# Reading a nanobody interface on TVG1140833, swap by swap

The target is the TVG1140833 protein from Thermoplasma, and the binder is a nanobody; each chain is numbered straight through from its first residue.

Target sequence: MHSCKVVSVKGREMVVKLDGLMNIHTKVYDSKGQKIGYLIKVMGPVDESYGLVSLDKPDLQEDEIYIN

Starting nanobody, the first parent: QVQLVESGGGVVQPGRSLRLSCAASGSLSILDDIGWYRQAPGKQRELVASIDVASGSTNYADSVKGRFTISRDNSKNTMYLQMNSLKPEDTAVYYCYADEPYYDRYGILVADKYWGQGTQVTVSS

The predicted pose of the binder on its target:
Amino acid sequence: MHSCKVVSVKGREMVVKLDGLMNIHTKVYDSKGQKIGYLIKVMGPVDESYGLVSLDKPDLQEDEIYIN
Amino acid sequence: QVQLVESGGGVVQPGRSLRLSCAASGSLSILDDIGWYRQAPGKQRELVASIDVASGSTNYADSVKGRFTISRDNSKNTMYLQMNSLKPEDTAVYYCYADEPYYDRYGILVADKYWGQGTQVTVSS
Repeated sequence: MHSCKVVSVKGREMVVKLDGLMNIHTKVYDSKGQKIGYLIKVMGPVDESYGLVSLDKPDLQEDEIYIN
Repeated sequence: QVQLVESGGGVVQPGRSLRLSCAASGSLSILDDIGWYRQAPGKQRELVASIDVASGSTNYADSVKGRFTISRDNSKNTMYLQMNSLKPEDTAVYYCYADEPYYDRYGILVADKYWGQGTQVTVSS
């Protein structure tokens, strides 16, 4: 799993900073291993990529999330 | 939407075993994550064990590693929690859960989390 910093959250939309190439629709987890959403879009250049996460619950309060 | 029914709870002495079952109303193969939470009196509901349906990978809370085993039988649409070496701190209501994925009306992948009604496990001397 790769740890990703949370950039912003609004409703069910979360933006995270990605550490490399990630597959769209991969599952996203919190630090306790709970599934919290899906990566639905990758944005930005390859060396400075961001991900849009669709959250299962709105307004999640996390500083980091985990992606396989 | 999936419906879940737990069974197998009860009262047991420390060191004994129980096996919980959770029957799903449909195929497990269309779900994302399945597993078990528990809620002890006065505490928040916590993840116990889960299966990533696609990969088969399992995850366990540290407090149950080596003692509990999650499994599934896709032909019976049922998941199981084998609980060995039970301790008083394992006393809780155990809930099975499933994440059911779908595309919303905007085409965005989301999941709803569904819960069973819970089964009481009590570990007492």

Every structure and every binding outcome here comes from computational prediction, not from an experiment.

## CDR1 and CDR3: positions 32 and 103

Problem: What's the verdict on D32->N + Y103->F, one swap in CDR1 and one in CDR3?

Solution: Unfavourable, with much weaker predicted binding. In the parent, D32 forms a salt bridge with the target's K35, hydrogen-bonds to Y38 and packs against K27 and Y38, while its backbone hydrogen-bonds to K27. Binder Y103 packs on H25. The mutant has no reliably predicted placement, so its new contacts can't be read. Asparagine has no charge to offer K35, which may contribute, but the two swaps can't be separated. The parent stays.

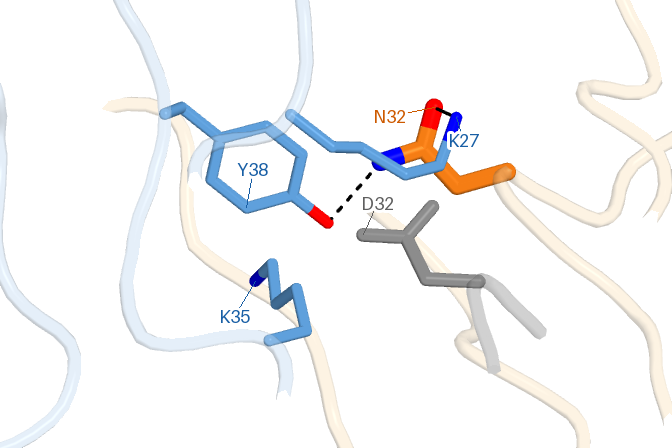
The D32->N swap, old side chain gray and new one orange, with the target's K27, K35 and Y38 in blue. Throughout, dashed lines are the polar contacts of just the one model drawn; only those that persist from model to model count as bonds in the text.

Problem: Choose one label for Y103->P in CDR3: beneficial, detrimental or neutral.

Solution: Detrimental, by prediction. Y103 lays an aromatic side chain against the target's H25. Proline is smaller and not aromatic, so it probably can't replace that contact, though the mutant's pose is too uncertain to check. The starting design remains the parent.

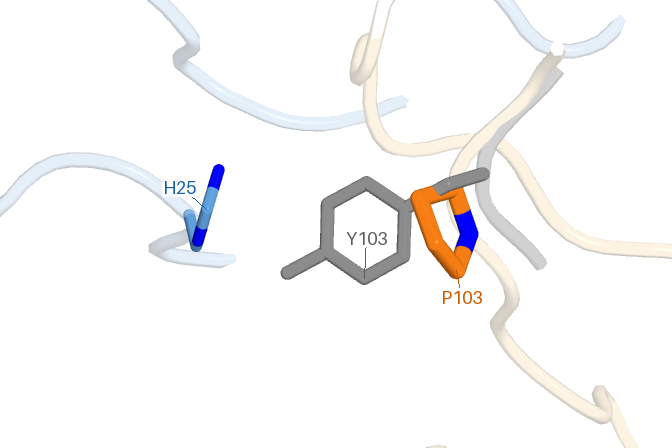
The Y103->P swap, with the target's H25.

## The later stretch of CDR3: positions 109 to 113

Problem: I'm tempted to drop K113->E from the panel. Would that mean missing a better binder?

Solution: No, drop it; predicted binding declines. K113 only grazes the target's K35 in the parent. E113 gains a salt bridge with K57 but sits near D56, another negative charge, and that repulsion is a likely cost. Elsewhere, binder L47 no longer packs on Q34, and A111 loses its backbone hydrogen bond to D56. The parent is unchanged.

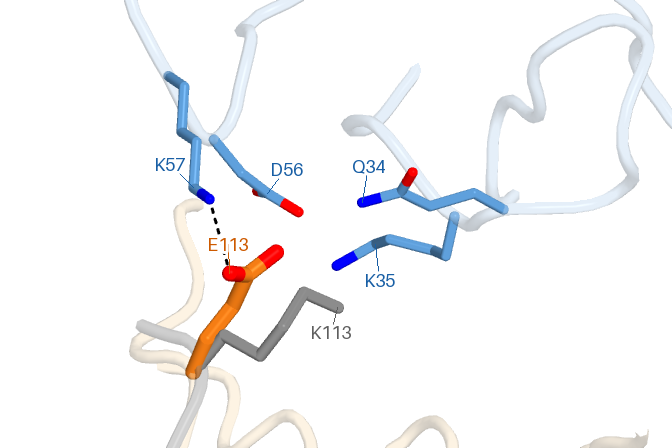
The K113->E swap, with the target's Q34, K35, D56 and K57.

Problem: Can you tell me whether A111->M improves or worsens binding to the target?

Solution: It worsens it, and by a large margin in the prediction. A111 is a small residue that packs on the target's Y38, with a backbone hydrogen bond to D56. Methionine is much longer, and may simply be too big for this spot. No dependable pose emerges to confirm that. The parent holds.

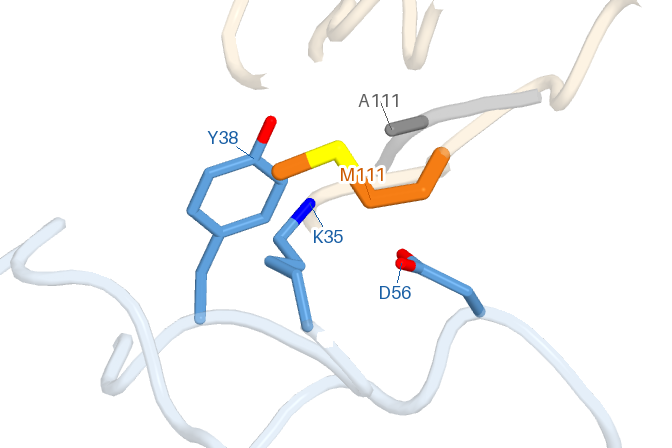
The A111->M swap, laid onto the parent's pose, with the target's K35, Y38 and D56.

Problem: Is binding better after A111->S, or not?

Solution: Not better; the model expects it to be about unchanged. S111 still packs on Y38 and hydrogen-bonds to both K35 and D56. Against that, binder D33 stops packing on K35 and D99 loses its salt bridge with the same lysine. Serine is close to alanine in size, and its new polar contacts may roughly offset the losses. A111 stays in the parent.

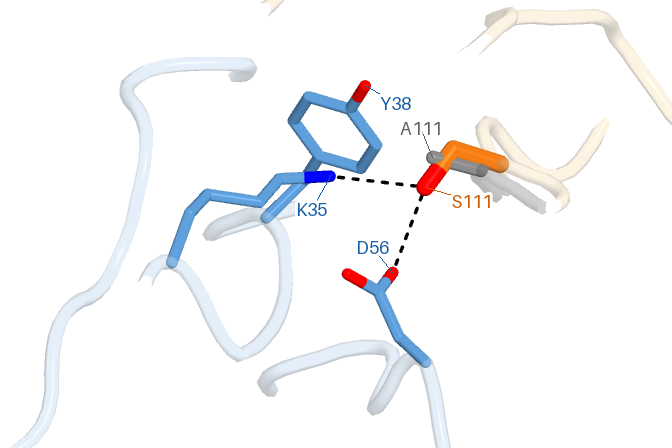
The A111->S swap, with the target's K35, Y38 and D56.

Problem: What's the verdict on V110->Y, next door in CDR3?

Solution: Favourable: predicted binding improves, and Y110 is carried into a new parent. V110 makes only marginal contact with the target's Y38, S54 and D56. Tyrosine packs on R12 and S54, probably because its larger side chain offers more surface. Around it, D32 gains a salt bridge with K27, and the backbone hydrogen bond of A111 moves from D56 to R12.

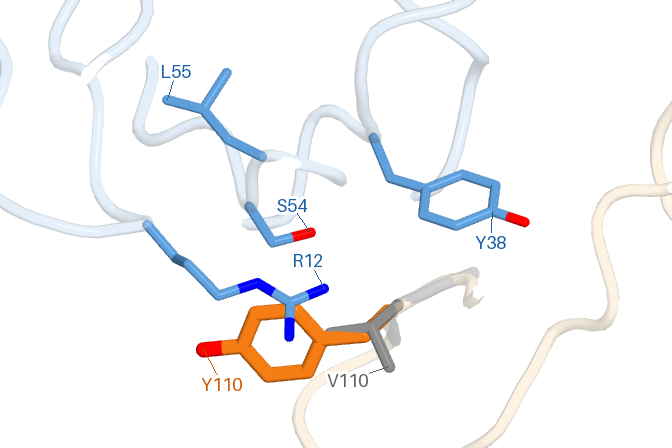
The V110->Y swap, with the target's R12, Y38, S54 and L55.

Problem: Choose one label for L109->V, made on the Y110 parent: beneficial, detrimental or neutral.

Solution: Detrimental, and strongly so in the prediction. L109 packs on the target's H25 and Y38, and its backbone hydrogen-bonds to S54. V109 keeps Y38 and the S54 bond but loses H25, plausibly because valine is shorter. Y103 lets go of H25 as well, while A111's backbone bond switches from R12 back to D56. L109 stays.

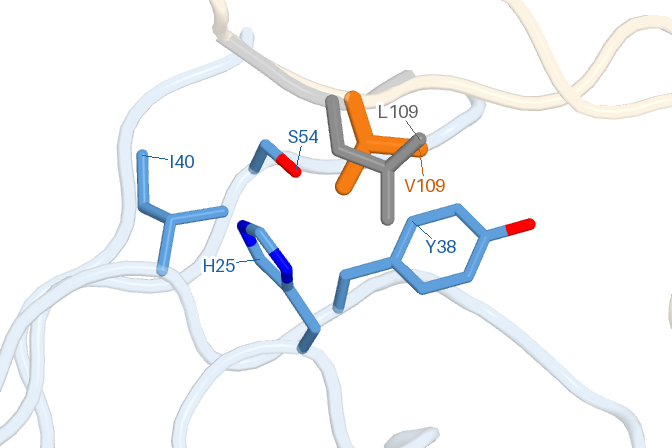
The L109->V swap, with the target's H25, Y38, I40 and S54.

## CDR1 position 33 and CDR3 position 110

Problem: I'm tempted to drop D33->P, in CDR1, from the panel. Would that mean missing a better binder?

Solution: Yes, keep it; it is predicted to bind better, and P33 joins Y110 in the new parent. The contacts don't explain why. D33 has a salt bridge with the target's K27 and packs on K35; P33 keeps only the K35 packing. Neighbouring D32 loses its backbone bond to K27, its salt bridge with K35 and its hydrogen bond to Y38, though it still pairs with K27. The one listed gain is L47 packing on G33.

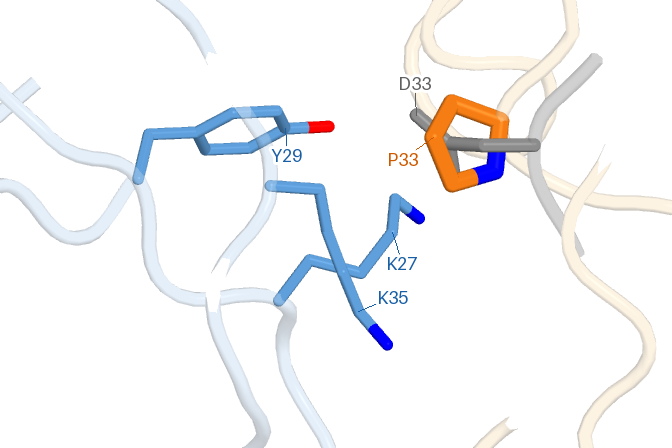
The D33->P swap, with the target's K27, Y29 and K35.

Problem: Can you tell me whether Y110->S improves or worsens binding to the target?

Solution: It worsens it, with a large predicted drop. Y110 packs on the target's R12 and S54. Serine is small and has no aromatic ring, so it likely leaves much of that surface uncovered, though the mutant has no trustworthy pose to inspect. Y110 stays in the parent.

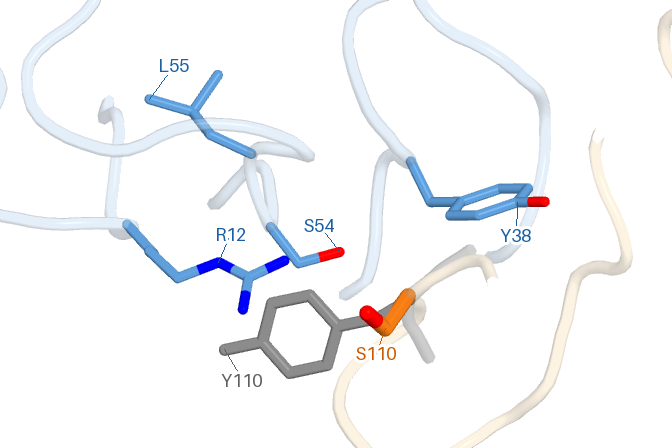
The Y110->S swap, laid onto the parent's pose, with the target's R12, Y38, S54 and L55.

## CDR2 position 59 with CDR3 position 109

Problem: Is binding better after N59->F + L109->P, or not?

Solution: Better, yes, according to the model, and both swaps enter the new parent. N59 scarcely meets the target, whereas F59 packs on K32 and G33. P109 keeps L109's packing on H25 and Y38 and adds I40, but gives up the backbone bond to S54. P33 now also packs on K27, and G107's backbone bonds to H25. On the debit side, Y110 loses its packing on R12 and S54, and K113 sits near the like-charged K35. Wider nonpolar contact may be what helps, but the pair can't be split.

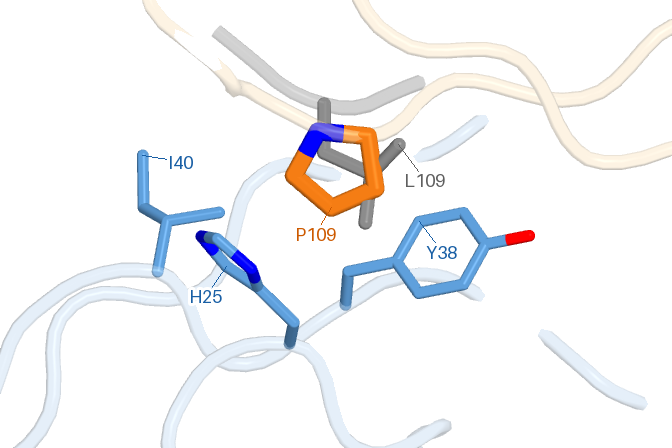
The L109->P swap, with the target's H25, Y38 and I40.

## CDR3 position 99, with CDR1 and CDR2

Problem: What's the verdict on D99->N in CDR3?

Solution: Unfavourable, with far weaker binding expected. D99 has a salt bridge with the target's K35, but also lies near D56, a like charge. Neutral asparagine would ease that repulsion, yet it gives up the charge that pairs with K35, and the second effect may matter more. No firm pose is available for the mutant. D99 stays.

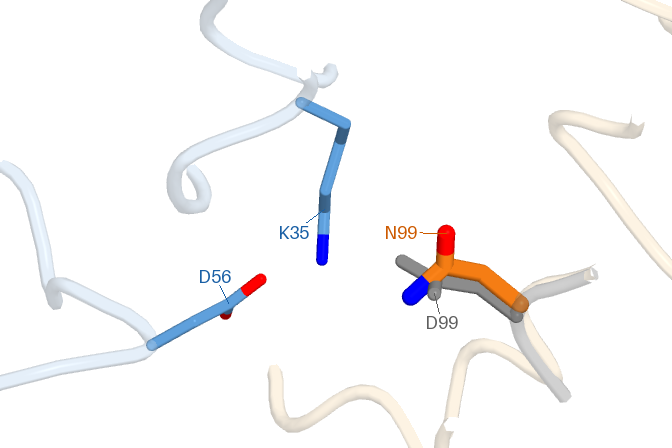
The D99->N swap, laid onto the parent's pose, with the target's K35 and D56.

Problem: Choose one label for P33->D + F59->N, which restores the starting residues at both positions: beneficial, detrimental or neutral.

Solution: Detrimental, with a large predicted loss. D33 regains its salt bridge with the target's K27, and D32 recovers its bonds to K27, K35 and Y38. But N59 hardly touches K32 and G33, D52 stops packing on Y29, D99 loses its salt bridge with K35, and G107 loses its bond to H25. Extra charge pairing evidently doesn't make up for the rest in the model, though the two swaps' shares are unknown. P33 and F59 remain.

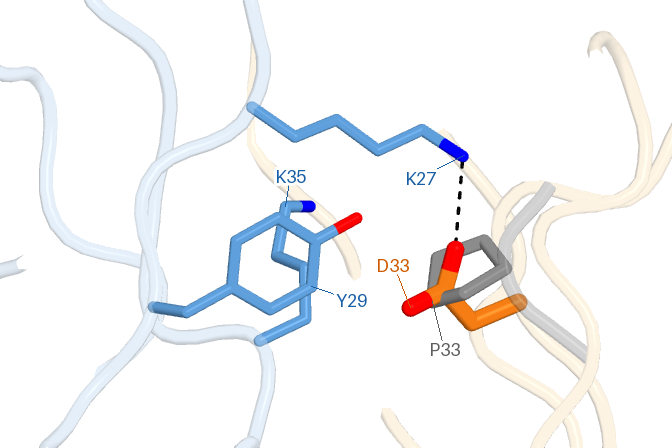
The P33->D swap, with the target's K27, Y29 and K35.

Problem: I'm tempted to drop D32->E + D99->L from the panel. Would that mean missing a better binder?

Solution: No, drop it; predicted binding falls sharply. In the parent, D32 pairs with the target's K27 and D99 with K35. E32 keeps its charge but finds no lasting partner, and L99 packs on E13, I40 and L52 in a changed pose. Leucine can't form a salt bridge with K35, a likely part of the problem, but neither swap can be blamed alone. The parent stands.

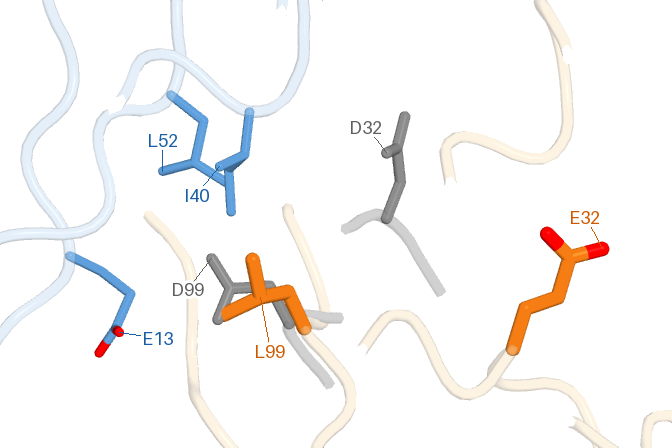
The D99->L and D32->E swaps, with the old binder laid onto the new pose and the target's E13, I40 and L52.

## CDR1 position 33, CDR2 position 50 and CDR3 position 108

Problem: Can you tell me whether P33->Y improves or worsens binding to the target?

Solution: It worsens it, and the predicted loss is large. P33 packs on the target's K27 and K35. Y33 packs on Y29 and K35 and hydrogen-bonds to the backbone of G33, while D32 regains a bond to Y38. In exchange, binder Y37 stops packing on Q34 and D52 stops packing on Y29. Tyrosine's bulk may be disturbing these neighbours. P33 stays.

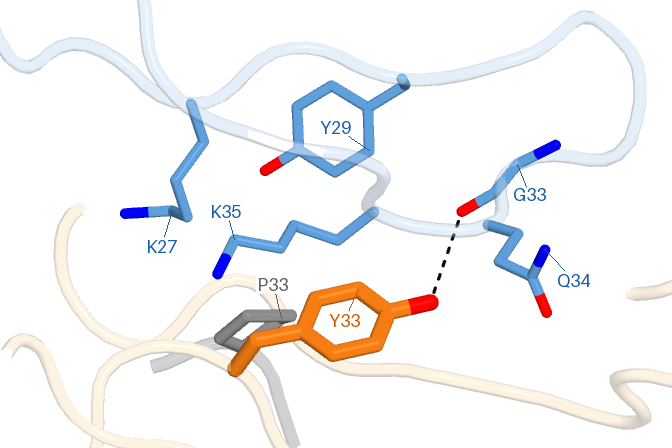
The P33->Y swap, with the target's K27, Y29, G33, Q34 and K35.

Problem: Is binding better after I108->R in CDR3, or not?

Solution: Not. It's much worse in the prediction. I108 packs on the target's I40, one nonpolar side chain against another. Arginine puts a positive charge there, a poor match for isoleucine, which may be why no convincing pose appears. I108 is kept.

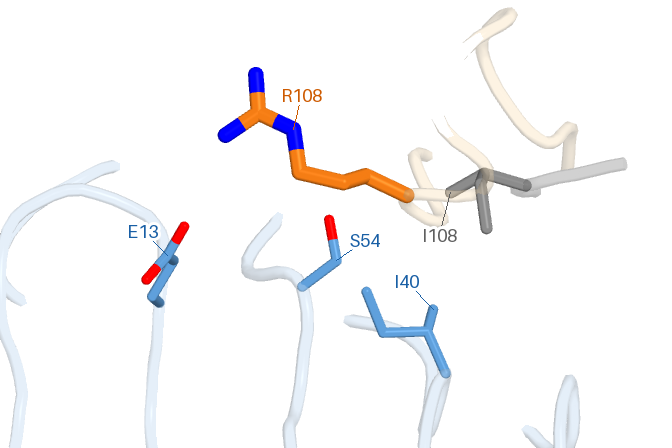
The I108->R swap, laid onto the parent's pose, with the target's E13, I40 and S54.

Problem: What's the verdict on P33->W + S50->N, in CDR1 and CDR2?

Solution: Unfavourable, with far weaker predicted binding. P33 packs on the target's K27 and K35, while S50 just brushes G33. Tryptophan is far bulkier than proline and may not fit, but the pose is too unsure to show it, and S50->N could share the blame. The parent is unchanged.

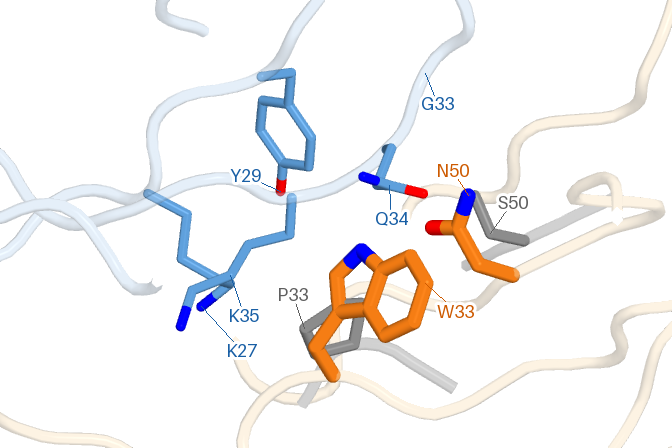
The P33->W and S50->N swaps, with the target's K27, Y29, G33, Q34 and K35.

## The final design

The last parent is the overall best, predicted to bind far better than the start. It carries D33->P, N59->F, L109->P and V110->Y.

Final nanobody: QVQLVESGGGVVQPGRSLRLSCAASGSLSILDPIGWYRQAPGKQRELVASIDVASGSTFYADSVKGRFTISRDNSKNTMYLQMNSLKPEDTAVYYCYADEPYYDRYGIPYADKYWGQGTQVTVSS

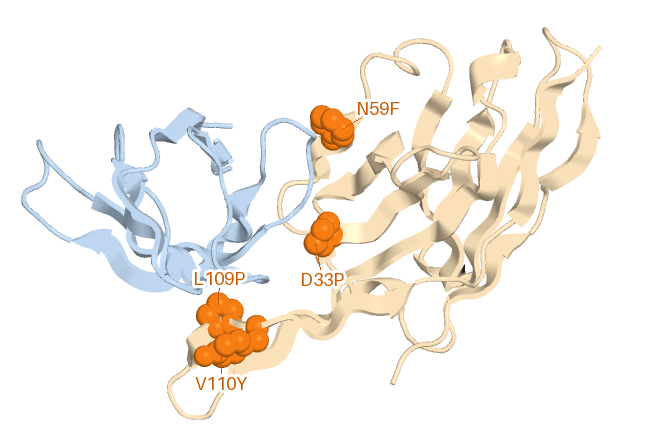
The whole final complex, target pale blue and binder pale orange, with the side chains that differ from the start as orange spheres.

## What this target wants from a binder

The predictions favor negative charge facing the target's K27 and K35. D99 pairs with K35, and both mutants that removed its charge fared far worse, one of them on that swap alone. D32 and D52 pair with K27; D32 was changed only alongside other residues, and D52 never, so their importance is less certain.

They also favor nonpolar CDR3 contacts around H25, Y38 and I40. Keep I108 nonpolar, and keep position 109 in touch with H25: valine lost that contact and fared badly, while proline kept it in a pair that did well. Aromatic Y103 suits H25, and proline is a poor substitute.

Size matters nearby. Position 111 should stay small, alanine or serine. Position 110 favors tyrosine over valine or serine, even though its packing contacts are gone from the final pose. At position 33, proline beats aspartate; tyrosine does badly, and tryptophan did too, in a pair. F59 adds contact with K32 and G33, but its own contribution is untested.

Finally, avoid negative charge at position 113: K113 pairs with the target's D56 in the final model, and glutamate there was worse in the starting design.